Side-chain substitutions in a minibinder against a molybdate transport regulator

The target was a molybdate transport system regulatory protein from Alphaproteobacteria, possibly a single domain of it.

Target sequence: MLKIKIQIYCGDEIAMGPGKADLLDAIVSEGSISGAGRKLGMSYRRCWLLVDVMNRCWDMPLVATSSEGARLTERGAEILRDYRDLQEKVCTAGAQGGRALEQYVRAQPLAARAQS

The binder was a helical minibinder of 68 residues.

Starting sequence: NTPEEEEHESVRELLAEMIRRLRRAFREKGVPGSPILIKAIAQMRAHFESFDYDRMMAAYSAAMESLQ

A model of the two together, with the target as the first chain:
């Protein structure tokens, strides 16, 4: 099975990728960074750092925080939607273009113990 | 260490970084002794000690926004 990761860069920083997009979805469903972290099995520090990078990479912040919790900004929701649309298109094209490679892939790997 | 203790230690490192950023921002604006900065740091530490990381972040964000 072909799996494709799409990363969008802002200089040397990764502005968006699969993990950051998953975090934005989790913020929408959970309403807080701590809740999103629990849902994704991510530490609070990791979640904070991902949000911090995103909020510095785009033309507007993606995540807003307050005493009421966390939410996506309007621009954050637009960027997340457009990233998911891009991801779907690329995965669809990759499945078609990768068919030749997949014909050589085993259903299961050979057992590793043959050499030891 | 328990998973909660490991997370709390990692957030302690984050708290230290957030305080450094906040002090730098206030210093660059010419107000390193601001009561707003002092209060924000105290609030961030109190929320950290109570494991309320979301309110710790909220206090940080409010102080950073006050500089605009």
């Amino acid at each position: 099975m072909l799996k494709i990761k799409i990363q969008i860069y802002c200089g040397d920083e990764i502005a968006m990728g699969p993990g950051k997009a998953d975090l934005l979805d989790a913020i929408v469903s959970e309403g807080s960074i701590s809740g999103a972290g629990r849902k994704l099995g991510m530490s609070y520090r990791r979640c904070w750092l991902l949000v911090d990078v995103m909020n510095r990479c785009w033309d507007m912040p993606l995540v807003a925080t307050s005493s009421e919790g966390a939410r996506l900004t309007e621009r954050g929701a637009e960027i997340l939607r457009d990233y998911r649309d891009l991801q779907e298109k690329v995965c669809t094209a990759g499945a078609q273009g990768g068919r030749a490679l997949e014909q050589y892939v085993r259903a299961q790997p050979l057992a590793a113990r043959a050499q030891s | 260490n328990t998973p909660e203790e490991e997370e709390h230690e990692s957030v302690r490192e984050l708290l230290a970084e957030m305080i450094r950023r906040l002090r730098r921002a206030f210093r660059e604006k010419g107000v390193p002794g601001s009561p707003i900065l002092i209060k924000a740091i105290a609030q961030m530490r109190a929320h950290f000690e109570s494991f309320d990381y979301d309110r710790m972040m909220a206090a940080y964000s409010a102080a950073m926004e006050s500089l605009q």

The site on the target was largely helical. Its helices supplied the aromatic Y44 and W48, the charged R45, D52 and R56, and the neighbours I33 and S34, while T65 lay on a strand and S32, S66 and S67 in loops. All the complexes described here were modelled, and the binding outcomes were predicted from them rather than measured.

The starting binder met this surface with its first and third helices. Each variant was made from the running best, initially the starting design, and compared with it.

The predicted grip of the Y53->M variant on the target loosened sharply. Binder Y53, in the third helix, had rested against target Y44 and hydrogen-bonded to it through the backbone, and methionine did both as well. Elsewhere, binder E7 gained contact with target S43 and binder R21 left target W48. These small shifts did not explain so large a loss.

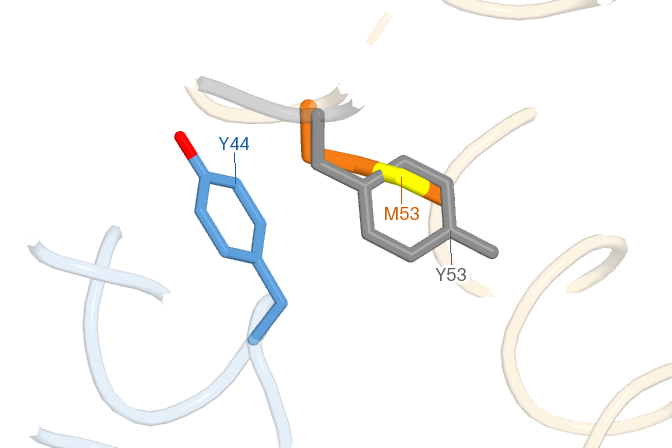
Y53->M beside target Y44, with the old side chain in gray, the new one in orange and target residues in blue. Dashes in these pictures mark polar contacts in a single prediction; the description keeps to bonds found in a majority of the models.

For D54->Y, the computed outcome against the running best was a large loss. Binder D54, in the third helix, had sat against target S34 and hydrogen-bonded to both its backbone and its side chain. With tyrosine there, the binder could not be placed reliably. A bulky ring was probably a poor replacement for a compact carboxylate accepting hydrogen bonds.

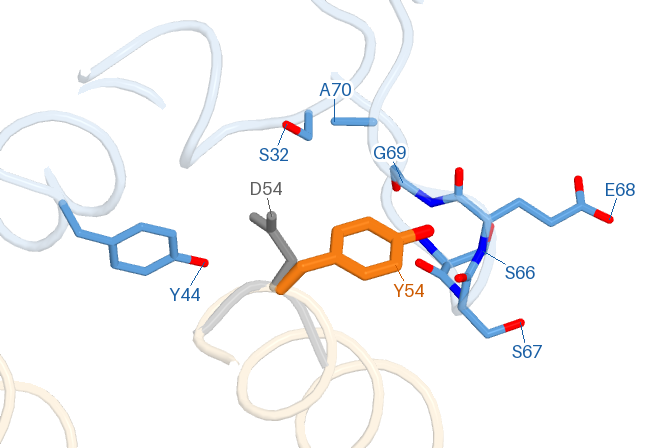
D54->Y laid onto the earlier design's pose, with target S32, Y44 and S66 through A70.

Y60->F made no appreciable difference to predicted complex formation, and tyrosine was retained. Either ring at this third-helix position only grazed target W48, although binder R21 lost its contact with that tryptophan in the variant. The tyrosine hydroxyl appeared to contribute little.

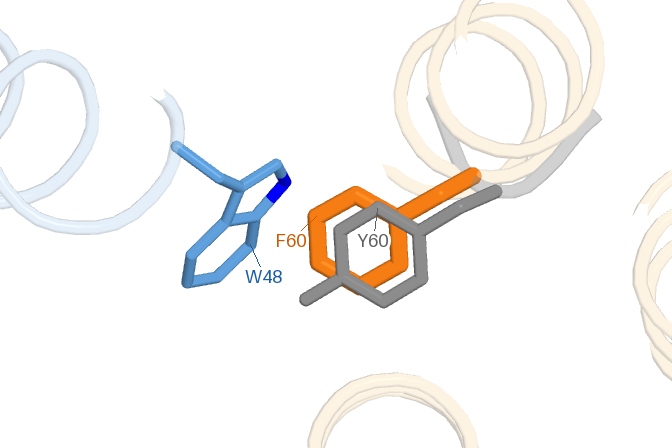
Y60->F beside target W48.

The V11->W variant looked, in the model, like a much worse binder than the running best. Binder V11, in the first helix, had leaned on target Y44, and the tryptophan variant gave no dependable bound arrangement. The likeliest reading was that a space suited to valine could not take an indole.

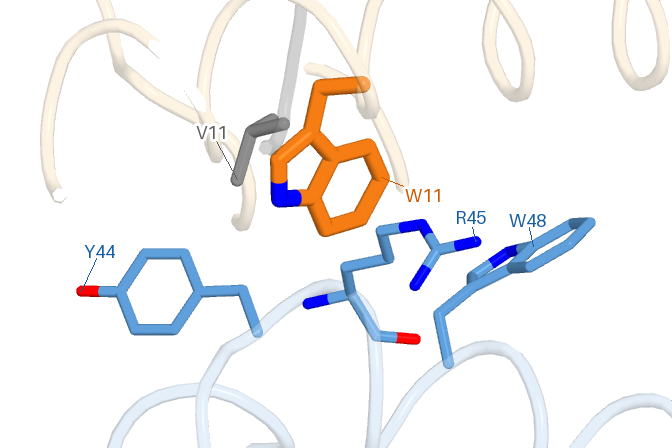
V11->W with target Y44, R45 and W48.

With Y53->Q, the modelled grip loosened. Glutamine preserved the backbone hydrogen bond and the packing with target Y44, and binder E13 even gained a salt bridge to target R45. Since methionine and glutamine both kept the local contacts yet lost ground, the tyrosine ring may have offered a shape or rigidity that flexible chains lacked.

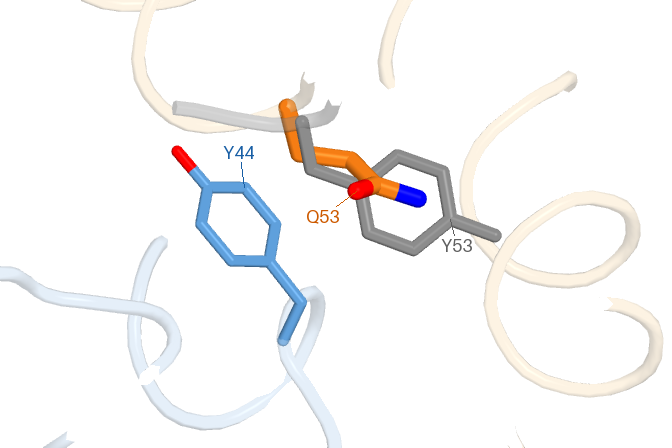
Y53->Q beside target Y44.

Set against the running best, the predicted outcome for F51->G was a gain, and the substitution was carried forward. Neither residue at this binder loop position made lasting contact with the target, so the effect was presumably indirect, perhaps through glycine letting the loop relax. Binder E13 gained a salt bridge to target R45, but that bridge had also appeared with Y53->Q and was no guarantee of improvement.

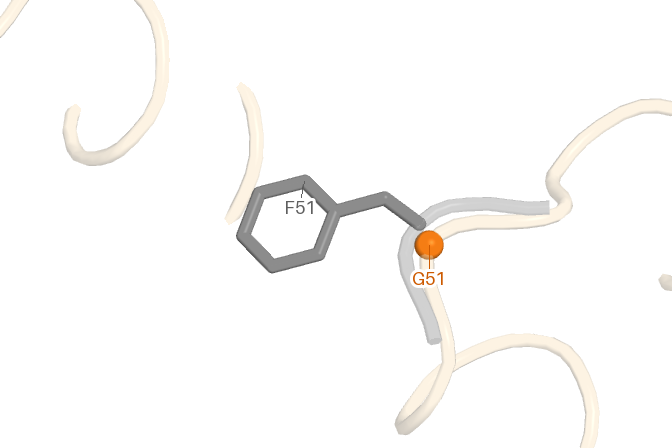
F51->G in a binder loop, with no target residue near enough to be drawn.

The consequence of S61->Y for complex formation was a predicted loss. Binder S61, in the third helix, had hydrogen-bonded to target T65, whereas tyrosine merely skimmed target W48, V51, D52, N55 and T65. Binder R55 gained a hydrogen bond to the backbone of target S67, and binder A58 reached target T65, but these apparently did not repay trading a short polar contact for a loosely seated ring.

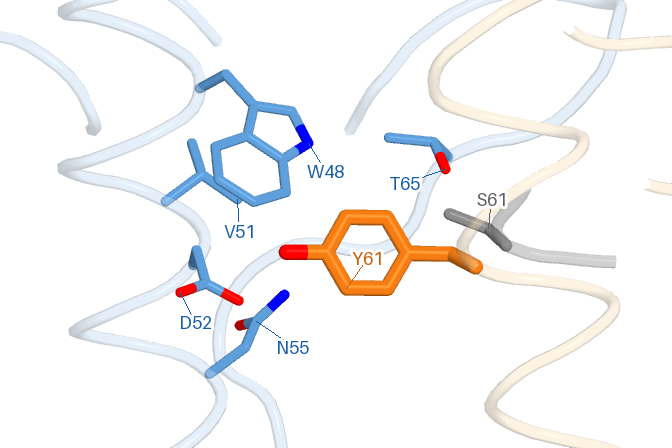
S61->Y with target W48, V51, D52, N55 and T65.

The R21->Y variant was predicted to be a far poorer binder than the running best. Binder R21, in the first helix, had formed a salt bridge with target D52 despite lying near the like charge of target R56. Tyrosine gave up the bridge and only brushed that arginine, suggesting that the attraction had outweighed the repulsion. Binder E17 also replaced binder E13 as the partner of target R45.

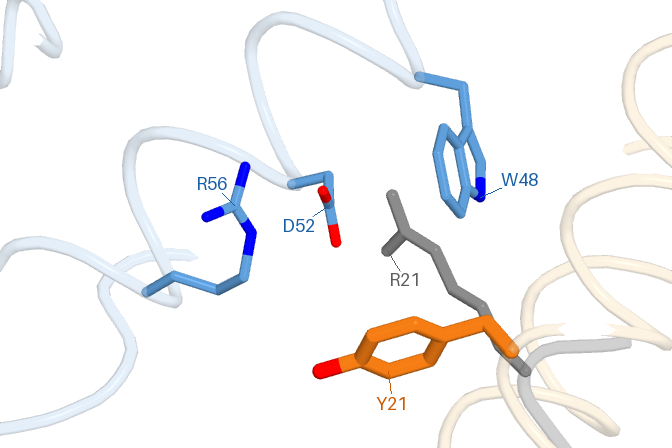
R21->Y with target W48, D52 and R56.

The computed grip of the R55->H variant tightened, and it became the running best, with G51 retained. Arginine at this third-helix position had hardly reached target S67. Histidine settled against that serine and hydrogen-bonded to its backbone. A compact polar ring probably suited the target loop better than a long, mobile chain did.

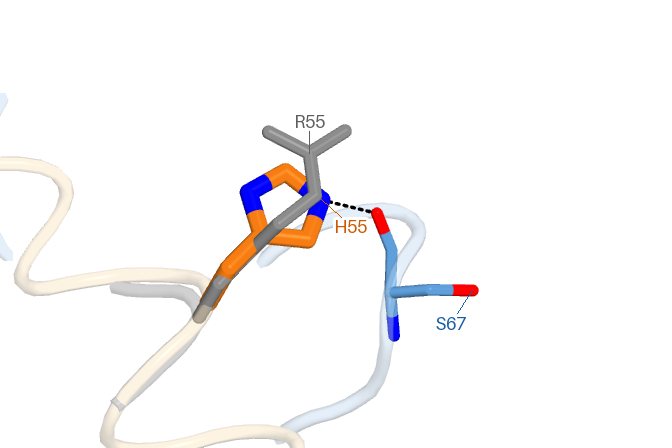
R55->H beside target S67.

For H55->P, the predicted outcome relative to the new running best was a heavy loss. Proline surrendered the hydrogen bond and nearly all contact with target S67, and, lacking an amide hydrogen, may also have distorted the third helix. Binder S10 lost a backbone hydrogen bond to target R45. New packing of binder L14 on target R45 and binder Y60 on target W48 did not compensate.

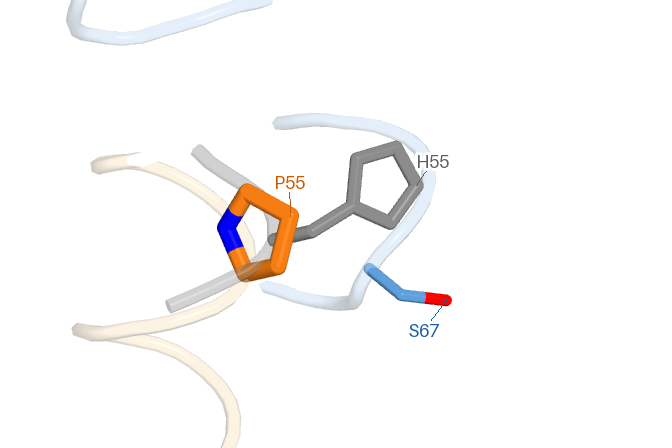
H55->P beside target S67.

L14->Q set back modelled complex formation. Binder L14, in the first helix, had lain against both target Y44 and W48. Glutamine kept contact with the tryptophan, and touched and hydrogen-bonded to target R45, but let go of the tyrosine. A nonpolar side chain spanning both rings seemed to be worth more than the added polar bond.

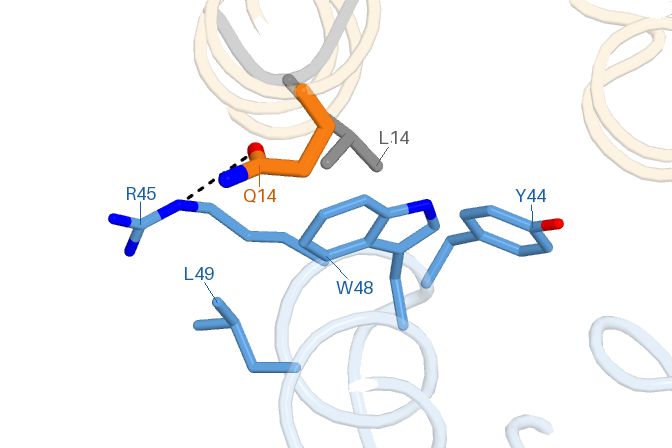
L14->Q with target Y44, R45, W48 and L49.

In the prediction, the R21->N variant looked much weaker than the running best. Asparagine made no persistent contact with the target, so the salt bridge to target D52 disappeared, although binder L14 gained contact with target R45. As with tyrosine, the result pointed to a need for arginine's positive charge, delivered on a long side chain.

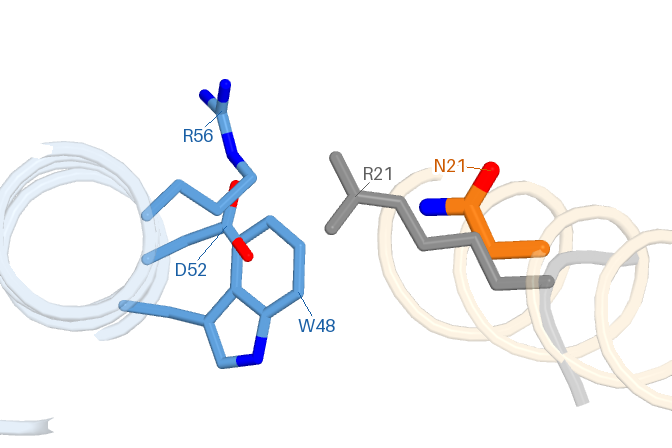
R21->N with target W48, D52 and R56.

With E17->F, the predicted grip tightened, and the substitution joined G51 and H55 in the running best. Binder E17, in the first helix, had held no stable contact with the target, whereas phenylalanine lay against target W48. Binder Y60 also closed onto that tryptophan and binder L14 onto target R45, while binder S10 lost its backbone hydrogen bond to the arginine. Fuller nonpolar cover of the indole was the probable benefit.

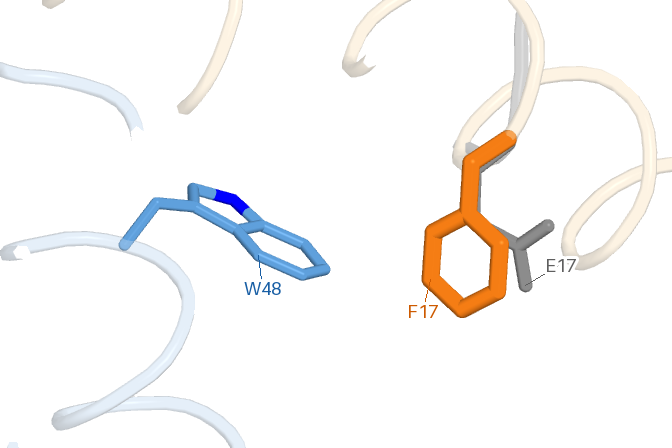
E17->F beside target W48.

The modelled outcome for D54->V, compared with the running best, was a large loss. By now binder D54 was hydrogen-bonding to the backbone of target I33 as well as to target S34. Valine's side chain could accept none of these bonds, and no trustworthy pose emerged. With both a small and a large replacement faring badly, the missing carboxylate was a better explanation than bulk alone.

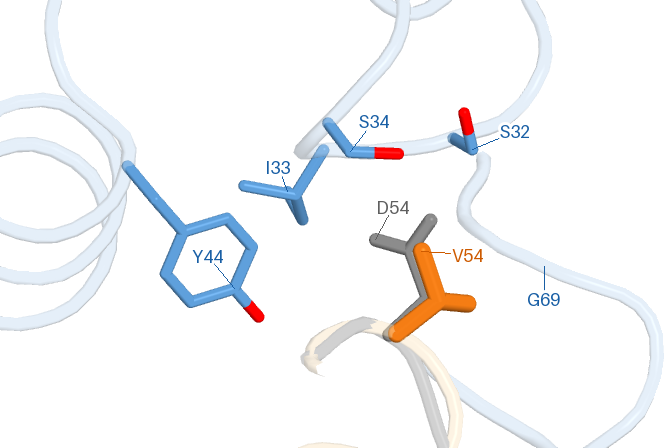
D54->V laid onto the earlier design's pose, with target S32, I33, S34, Y44 and G69.

The effect of M18->R on complex formation was a computed loss. Binder M18, in the first helix, had rested on target W48; arginine instead formed a salt bridge with target D52, and binder F17 came off the tryptophan too. Binder D54 lost its bond to target I33, while it and binder M57 gained contacts with target Y44. The new charge pair apparently could not make up for uncovering the indole.

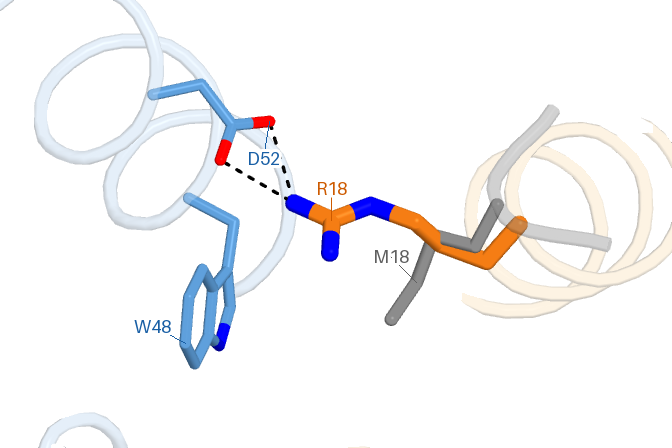
M18->R with target W48 and D52.

The M18->Y variant looked like a far worse binder than the running best when modelled. Tyrosine both touched target W48 and hydrogen-bonded to it, but binder F17 and Y60 lost their hold on that residue, and binder M57 exchanged target T65 for target Y44. Both substitutions at position 18 thus disturbed neighbouring contacts, suggesting that pliable, nonpolar methionine was better at sharing the tryptophan.

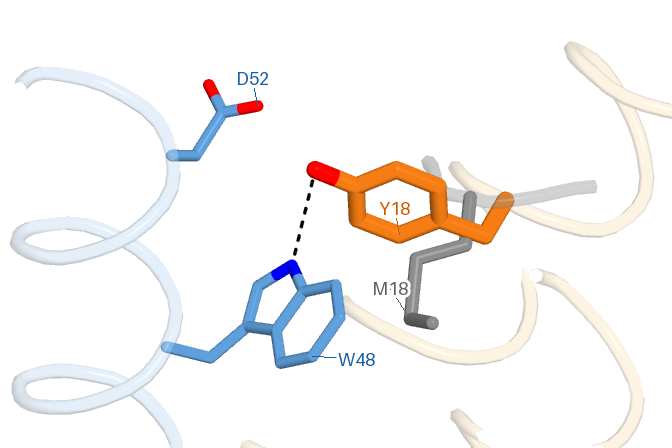
M18->Y with target W48 and D52.

The expected grip of the A58->I variant loosened. Isoleucine at this third-helix position lay against target S66 just as alanine had, but binder H55 lost both its packing and its hydrogen bond with target S67. The larger, branched side chain probably held the target loop away from the histidine.

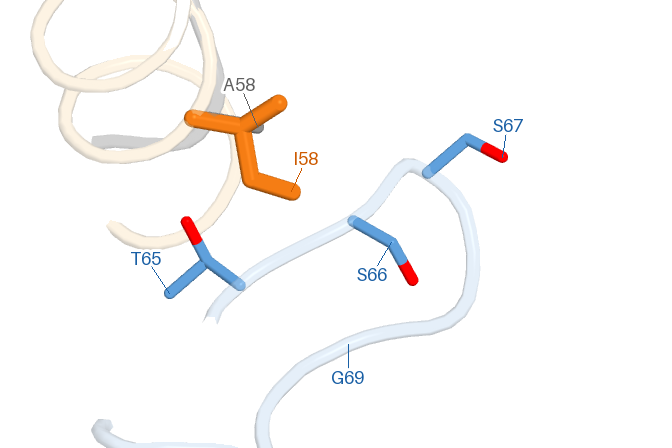
A58->I with target T65, S66, S67 and G69.

Against the running best, M57->P came out as a predicted loss. Proline kept methionine's contacts with target W48 and T65, and binder L14 and F17 gained contact with target L49. However, binder S61, a turn further along the third helix, lost its hydrogen bond to target T65, as might happen if proline bent the helix.

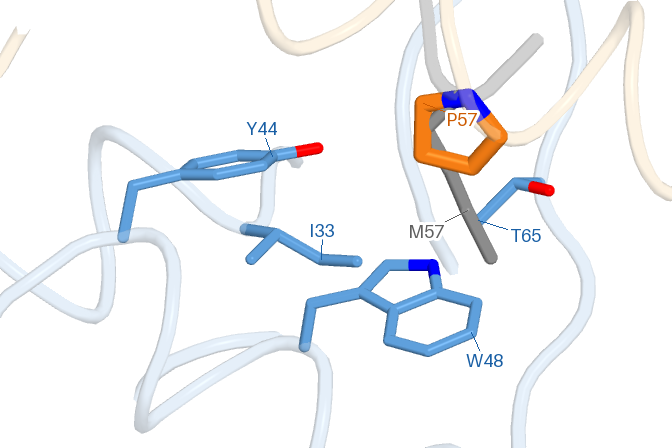
M57->P with target I33, Y44, W48 and T65.

L14->A weakened predicted complex formation. Binder L14 had touched target Y44, R45 and W48, but alanine reached only the tyrosine, and binder E7 and Y53 lost their contacts with that residue. Binder E7 instead paired with target R38, and binder S10 hydrogen-bonded to the backbone of target Y44 and R45. The interface seemed to have shifted around the missing bulk; like glutamine, alanine failed to span both aromatic rings.

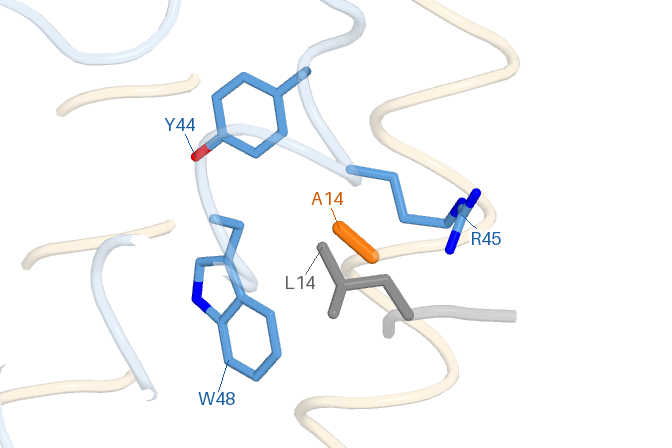
L14->A with target Y44, R45 and W48.

The best design overall was E17->F + F51->G + R55->H. It was predicted to bind far better than the starting design, and its interface was modelled with confidence.

Final sequence: NTPEEEEHESVRELLAFMIRRLRRAFREKGVPGSPILIKAIAQMRAHFESGDYDHMMAAYSAAMESLQ

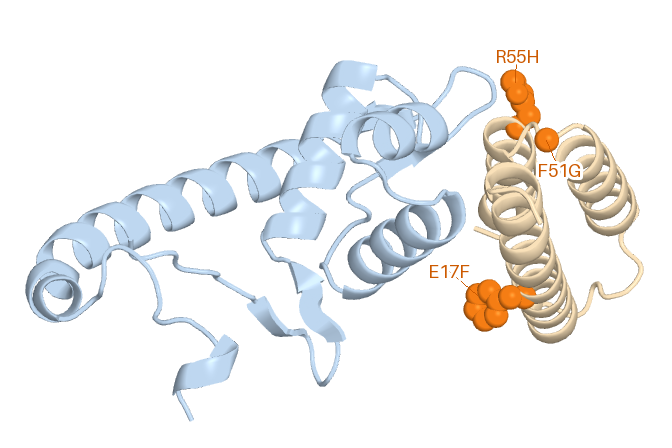
The whole final complex, with the target in pale blue, the binder in pale orange and the side chains that differ from the start as orange spheres.

Taken together, the predictions favored a closely fitted nonpolar surface over target Y44 and W48. Binder V11 and Y53 covered the tyrosine, binder F17, M18, M57 and Y60 surrounded the tryptophan, and binder L14 linked the two. Among the residues compared, the preferences were a compact valine at binder position 11, leucine at 14, aromatic rings at 17 and 53, and methionine at 18 and 57. Either tyrosine or phenylalanine served at 60 in the starting design.

Around that core, the models favored specific polar partners: aspartate at binder position 54 for target I33 and S34, arginine at 21 for target D52, histidine at 55 for target S67, and a small hydroxyl side chain at 61 for target T65. They also preferred a small alanine at binder position 58 and glycine at 51 in the loop. Binder E7 bonded to the backbone of target Y44 and binder E13 paired with target R45, though neither glutamate was varied.

The predictions argued against removing the charge at binder positions 21 or 54, putting proline at 55 or 57, adding bulk at 11, 18, 58 or 61, and giving up packing on the target's aromatic pair in exchange for a new hydrogen bond or salt bridge.